Engineer: The target is adenylyl-sulfate kinase: MKVLIMGLPNSGKTFLAKKIAEILKVPNINADALRQMCNDWEFSEAGRERQSERMAMIANYENQRNDYVICDFVCPTRKTREIFKAGFVIWMDTSRPCKYPDTIKIFENPKKFDYRVTAFDDADVEKIIIKLLERKNTKIRKS

The starting nanobody, numbered sequentially along its chain, is: QVQLQESGGGLVQAGGSLRLSCAASGNVSSINLIGWYRQAPGKEREFVAAILNTGSLLYADSVKGRFTISRDNAKNTVYLQMNSLKPEDTAVYYCASNGQKYWGQGTQVTVSS

Computed backbone of the complex, before any changes:
Amino acid sequence: MKVLIMGLPNSGKTFLAKKIAEILKVPNINADALRQMCNDWEFSEAGRERQSERMAMIANYENQRNDYVICDFVCPTRKTREIFKAGFVIWMDTSRPCKYPDTIKIFENPKKFDYRVTAFDDADVEKIIIKLLERKNTKIRKS
Amino acid sequence: QVQLQESGGGLVQAGGSLRLSCAASGNVSSINLIGWYRQAPGKEREFVAAILNTGSLLYADSVKGRFTISRDNAKNTVYLQMNSLKPEDTAVYYCASNGQKYWGQGTQVTVSS
Repeated sequence: MKVLIMGLPNSGKTFLAKKIAEILKVPNINADALRQMCNDWEFSEAGRERQSERMAMIANYENQRNDYVICDFVCPTRKTREIFKAGFVIWMDTSRPCKYPDTIKIFENPKKFDYRVTAFDDADVEKIIIKLLERKNTKIRKS
Repeated sequence: QVQLQESGGGLVQAGGSLRLSCAASGNVSSINLIGWYRQAPGKEREFVAAILNTGSLLYADSVKGRFTISRDNAKNTVYLQMNSLKPEDTAVYYCASNGQKYWGQGTQVTVSS
């Protein structure tokens, strides 16, 4: 399952992603790390769509070997989310300051999400873990 | 690698109790979470309960107040105490560590009315 942690910059996405990925022992894919690796820092509509395509490709590859893949990126528009095709959406809707006015202008609040974080604390991590563990699509296999 | 072995299943009358065991071996220091899951015939697997390495206890709503998860660190064993059992609790019960996708054979629990 591809788990999307989306929201404005500085909303707490990376912190939550690290906690969940450590508890579940699964990959954590950070979009800024991917932009740095590809040397692609264009934040146009086309640039955001390319980034969502790269995130989806790597997440799909890792999902073949992992029951969950934690994906940490802004994913600001409905189009970028449609390209990514998450199986579980976490919306970081915190009141933390954002220094990027262009990102704020284009950001579209998701209409579809599985969990919304408004005042981030440790209880959110546990509730999210329960919801991920309750998701029905994991195959039973021999250990 | 971590190996998990379920035990303690059986046949019990409605309102009865059972205790399941999940014994861990191998690289047990890598375990951050042990969870119990169940699968009834013709149904999808569902979450039952989990214990985190922090000591936090997580329960599905369907079992809250009837089931208790606990851990004995000296034995590397997690227990599921199942009280007030109902026919709807009839399933194969599995344990798994973290988000691992591999499961054992499980232990059968059958609750007769």

Analyst: All structures and outcomes here are computed predictions, with no experimental measurement behind them.

Engineer: How does the first candidate fare, with binder edits S56D and Y102N?

Analyst: The pair is predicted to be damaging. In the parent, S56 in CDR2 hydrogen-bonds to target E126, and Y102 in CDR3 grazes target S143. The candidate has no reliable pose. Aspartate may repel E126, though neither edit is isolated.

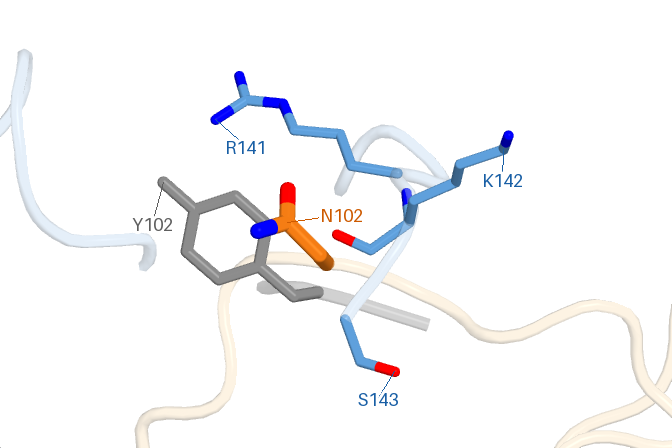
Y102N near target R141, K142 and S143, overlaid on the parent's pose, with the old side chain gray, the new orange and target residues blue. Here and below, any dashes link polar atoms that lie close in one sampled model; only those that persist from model to model count as bonds in the text.

Engineer: What about L33Q in CDR1 with N98S in CDR3?

Analyst: They are predicted to be tolerated, without gain, so the parent stays. Binder L33 rests against target L133, and binder N98 against target K25. In a shifted pose, the glutamine only brushes target L24 and Y68, and the serine target D67.

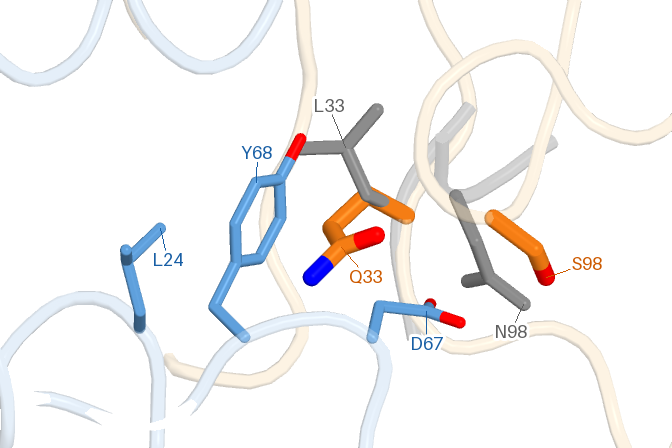
L33Q and N98S with target L24, D67 and Y68, the parent overlaid on the new pose.

Engineer: And N32Y in CDR1 with G99S in CDR3?

Analyst: This combination comes out as damaging. Binder N32 hydrogen-bonds to the backbone of target E22 and packs against I23, while binder G99 skims target L24, D67 and Y68. The candidate cannot be placed confidently, perhaps because either larger side chain crowds the site.

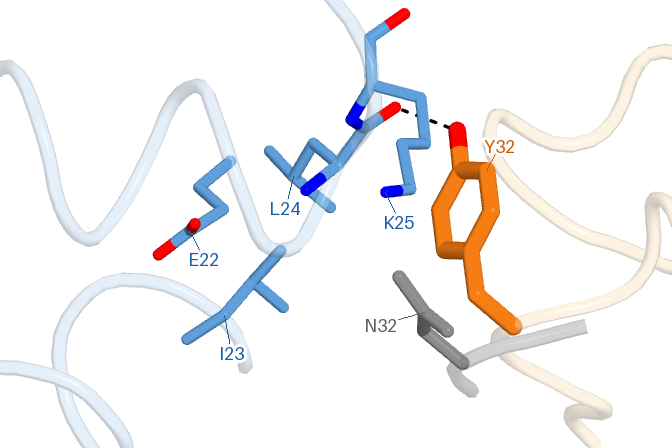
N32Y beside target E22, I23, L24 and K25.

Engineer: What does G99I do alone?

Analyst: It is predicted to be damaging. Isoleucine turns glycine's light contact into packing against target L24 and Y68, but the pose moves. A side chain here may disturb the wider fit.

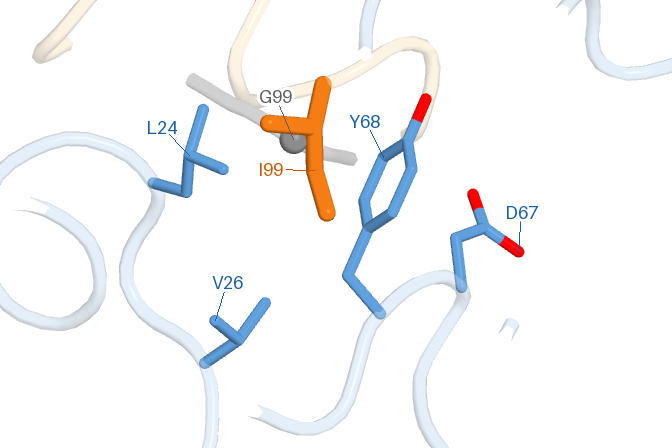
G99I with target L24, V26, D67 and Y68.

Engineer: How about K101R in CDR3?

Analyst: The prediction is that it is tolerated, and the parent stays. Lysine's faint contacts give way to hydrogen bonds with target D67 and the backbone of target R65. The arginine also nears target R141, where like charges may cancel the benefit.

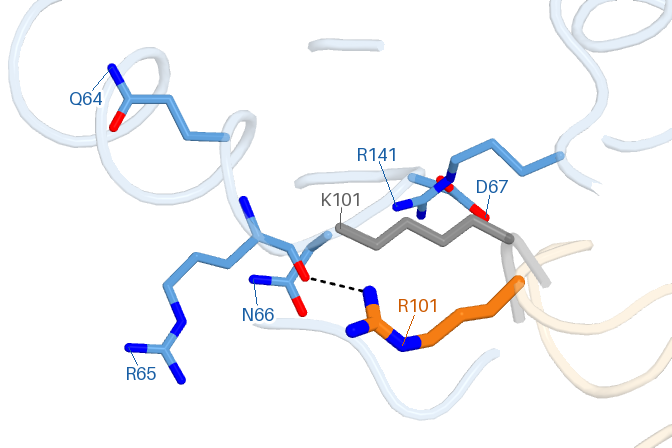
K101R among target Q64, R65, N66, D67 and R141.

Engineer: What happens with S30A in CDR1 and L58E in CDR2?

Analyst: Together they are predicted to be severely damaging. Binder S30 only grazes target K25, whereas binder L58 lies against target I129 and I130. No dependable pose remains. A charge facing those hydrophobic residues, near acidic E126, is the likelier cause, though the edits are not separated.

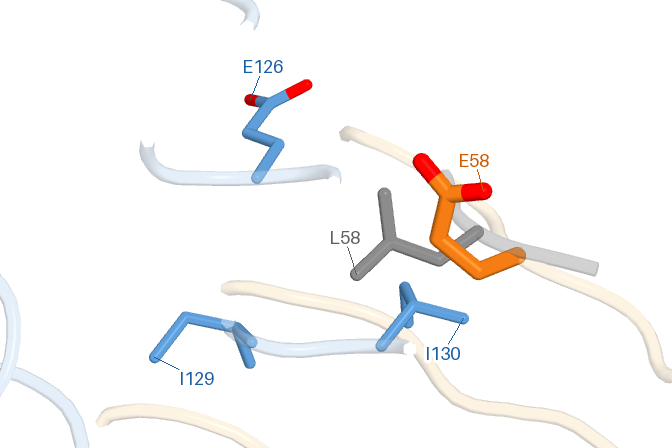
L58E with target E126, I129 and I130.

Engineer: And A50L, in CDR2?

Analyst: Severely damaging, by the prediction. Alanine just reaches target L133, and with leucine no convincing pose emerges. There is probably too little room for a branched side chain.

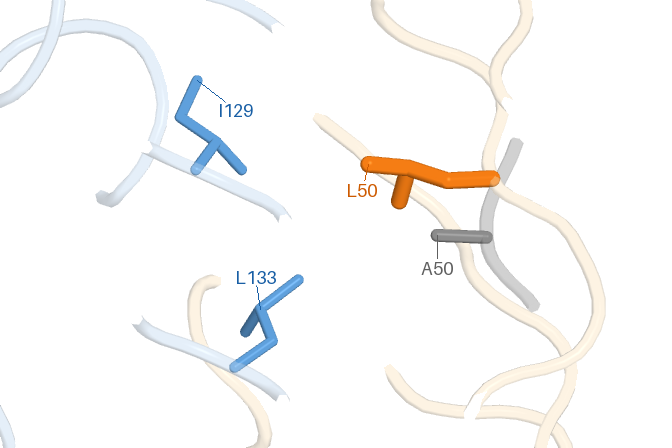
A50L near target I129 and L133.

Engineer: What does S56W do?

Analyst: It is predicted to be damaging. The hydroxyl that bonds to target E126 is gone, and the binder's placement becomes uncertain. As with aspartate, losing a small hydrogen-bond donor may be the problem.

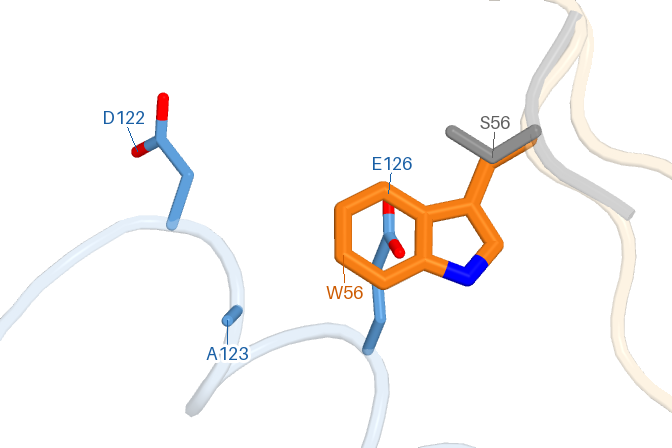
S56W overlaid on the parent's pose, with target D122, A123 and E126.

Engineer: How do N32W and N98K fare together?

Analyst: The predicted effect is severely damaging. The asparagines contact target E22, I23 and K25, and their replacements yield no reliable pose. Tryptophan may be too bulky to preserve the backbone hydrogen bond, and lysine may repel K25; either could be responsible.

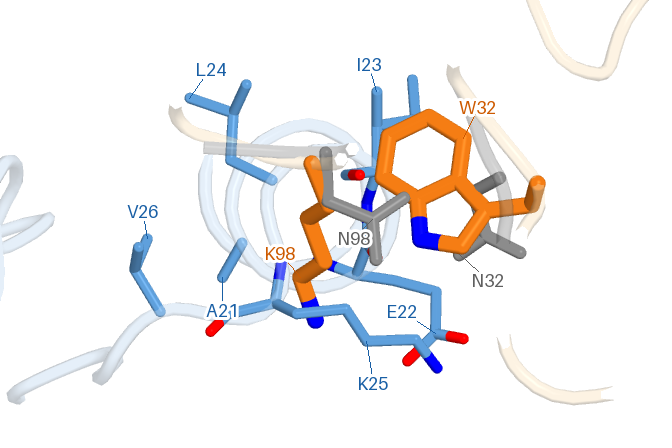
N32W and N98K overlaid on the parent's pose, along target A21 through V26.

Engineer: What about Y102R?

Analyst: It is predicted to be advantageous, and this candidate becomes the parent. Arginine, like tyrosine, only brushes target S143. However, the pose shifts and binder K101 gains a hydrogen bond to target Y68, so the benefit may be indirect.

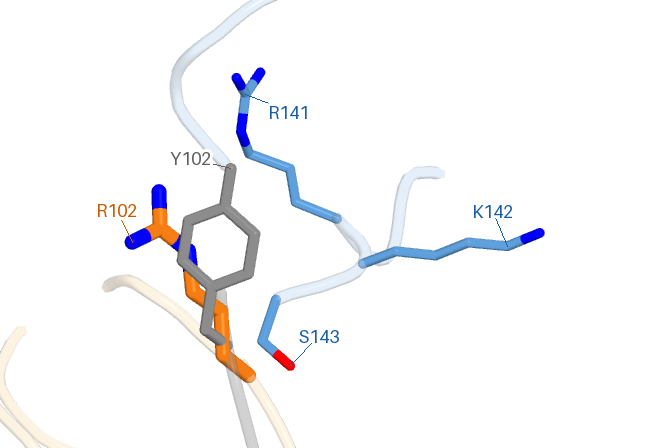
Y102R beside target R141, K142 and S143.

Engineer: And L58F on that parent?

Analyst: The edit is predicted to be tolerated, and the parent stands. Phenylalanine keeps leucine's contacts with target E126, I129 and I130 and adds L133. The shifted pose gains hydrogen bonds to target L133, N137 and D67 but loses those from binder N32 and S56, plausibly an even trade.

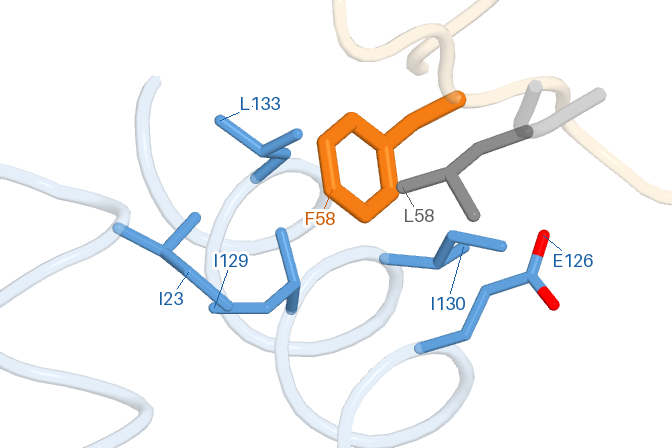
L58F with target I23, E126, I129, I130 and L133.

Engineer: What if L58F comes with Q100R in CDR3?

Analyst: That pair is predicted to be advantageous, and both edits carry forward. Binder F58 packs against target E126 and I130, dropping I129, while binder R100 grazes target D67 much as glutamine does. Binder N32 gains a hydrogen bond to the backbone of target I23, though binder K101 loses its bond. Since L58F alone is neutral, Q100R appears to matter, by itself or with F58, but its own contacts do not explain why.

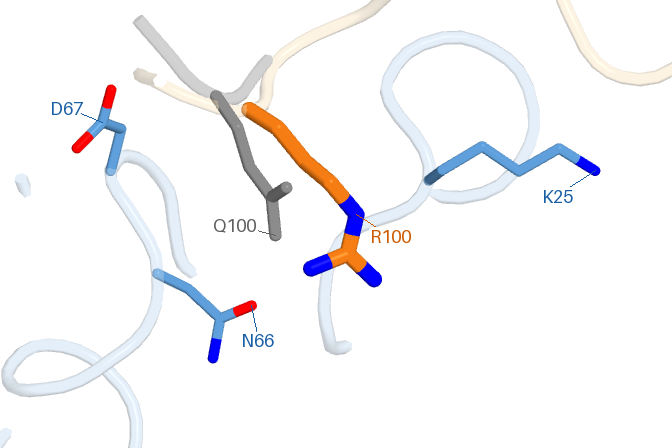
Q100R near target K25, N66 and D67.

Engineer: How does S56D with K101I compare?

Analyst: It is predicted to be severely damaging. Aspartate loses serine's hydrogen bond to target E126, and isoleucine swaps lysine's faint contact with target D67 for one with K136. The pose shifts, and binder N32 loses both hydrogen bonds and its packing. Repulsion from E126 again fits, although K101I may contribute.

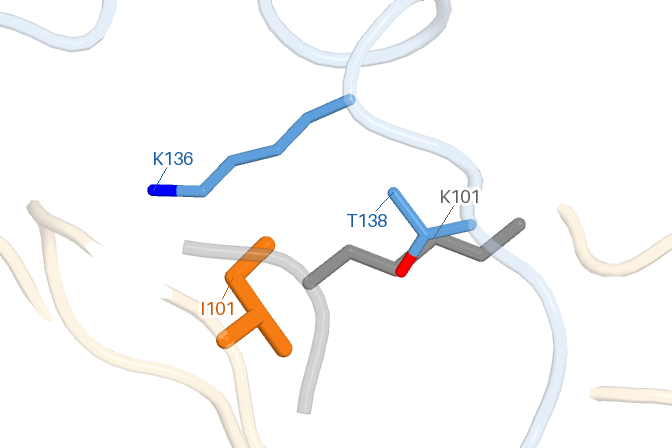
K101I with target K136 and T138, the parent overlaid on the new pose.

Engineer: What does L52F in CDR2 do?

Analyst: The prediction is advantageous, making this the new parent. Leucine lies against target E126, while phenylalanine also reaches I129 and I130. Covering more of that hydrophobic helix face seems to outweigh the lost packing of binder L33 against target L133.

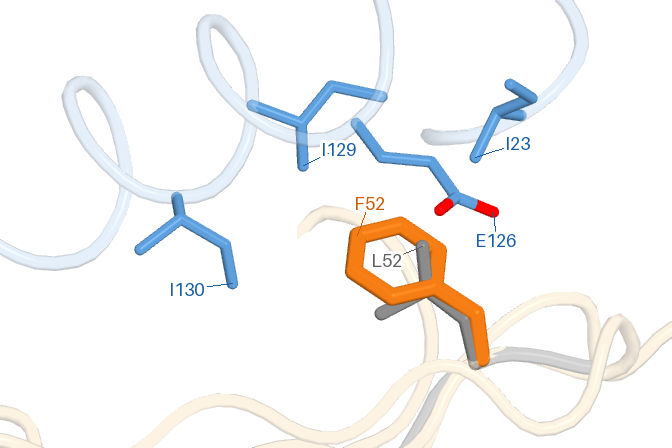
L52F with target I23, E126, I129 and I130.

Engineer: And F52G?

Analyst: That edit is predicted to be severely damaging. Glycine keeps none of the ring's packing, the pose moves, and binder T54 and S56 lose their hydrogen bonds to target E126. A large hydrophobic side chain probably helps seat the whole loop.

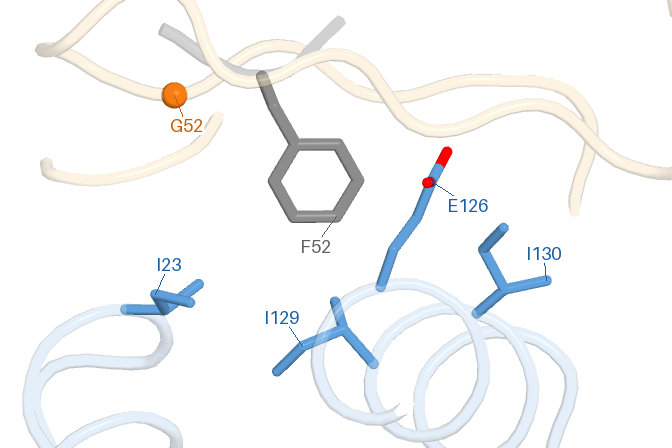
F52G with target I23, E126, I129 and I130.

Engineer: What about L33A?

Analyst: It comes out as severely damaging. Leucine lightly touches target I23, L24, I129 and L133; alanine makes no lasting contact, and the pose shifts. Such faint contacts hardly explain so large a loss, though leucine may fill space between the two target helices.

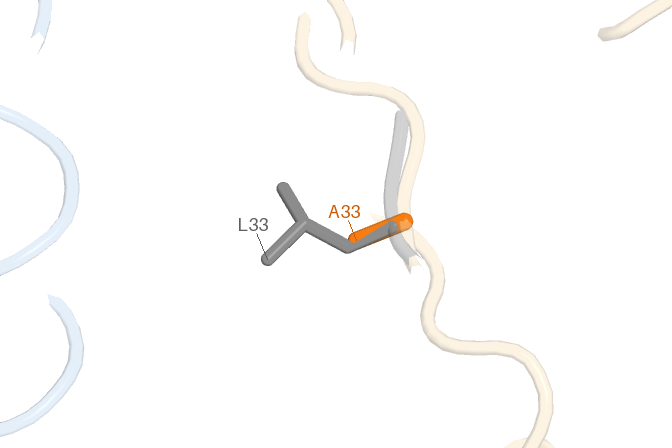
L33A with the parent overlaid on the new pose and no target residue near enough to draw.

Engineer: Which design is best overall?

Analyst: The one carrying L52F, L58F, Q100R and Y102R, whose predicted interface is confident and far better than the start: QVQLQESGGGLVQAGGSLRLSCAASGNVSSINLIGWYRQAPGKEREFVAAIFNTGSLFYADSVKGRFTISRDNAKNTVYLQMNSLKPEDTAVYYCASNGRKRWGQGTQVTVSS

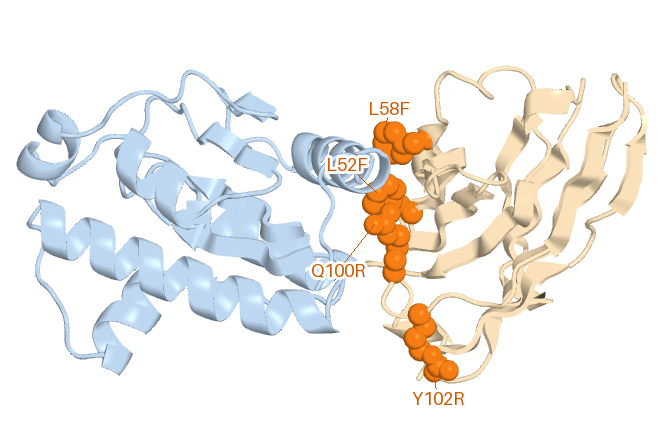
The final complex, with the target pale blue, the binder pale orange and the changed side chains as orange spheres.

Engineer: So what does this target want from a binder?

Analyst: The predictions favor hydrophobic cover for the target helix from E126 to E134, supplied by binder F47, F52 and F58, with leucine also workable at 58. Beside them, the small hydroxyl residues T54 and S56 bond to target E126.

Along target E22 to K25, they favor compact residues: binder N32 and G99 bond to the backbone, and binder N98 packs alongside. Framework E44 adds a hydrogen bond to the backbone of target N137. Arginines at binder 100 and 102 are favored in this setting despite little direct contact.

On the binder, the predictions argue against shrinking L33 or F52 and against enlarging A50, S56 or G99. Acidic residues at 56 or 58 and aromatics at 32 also look unfavorable, though that evidence comes only from paired edits.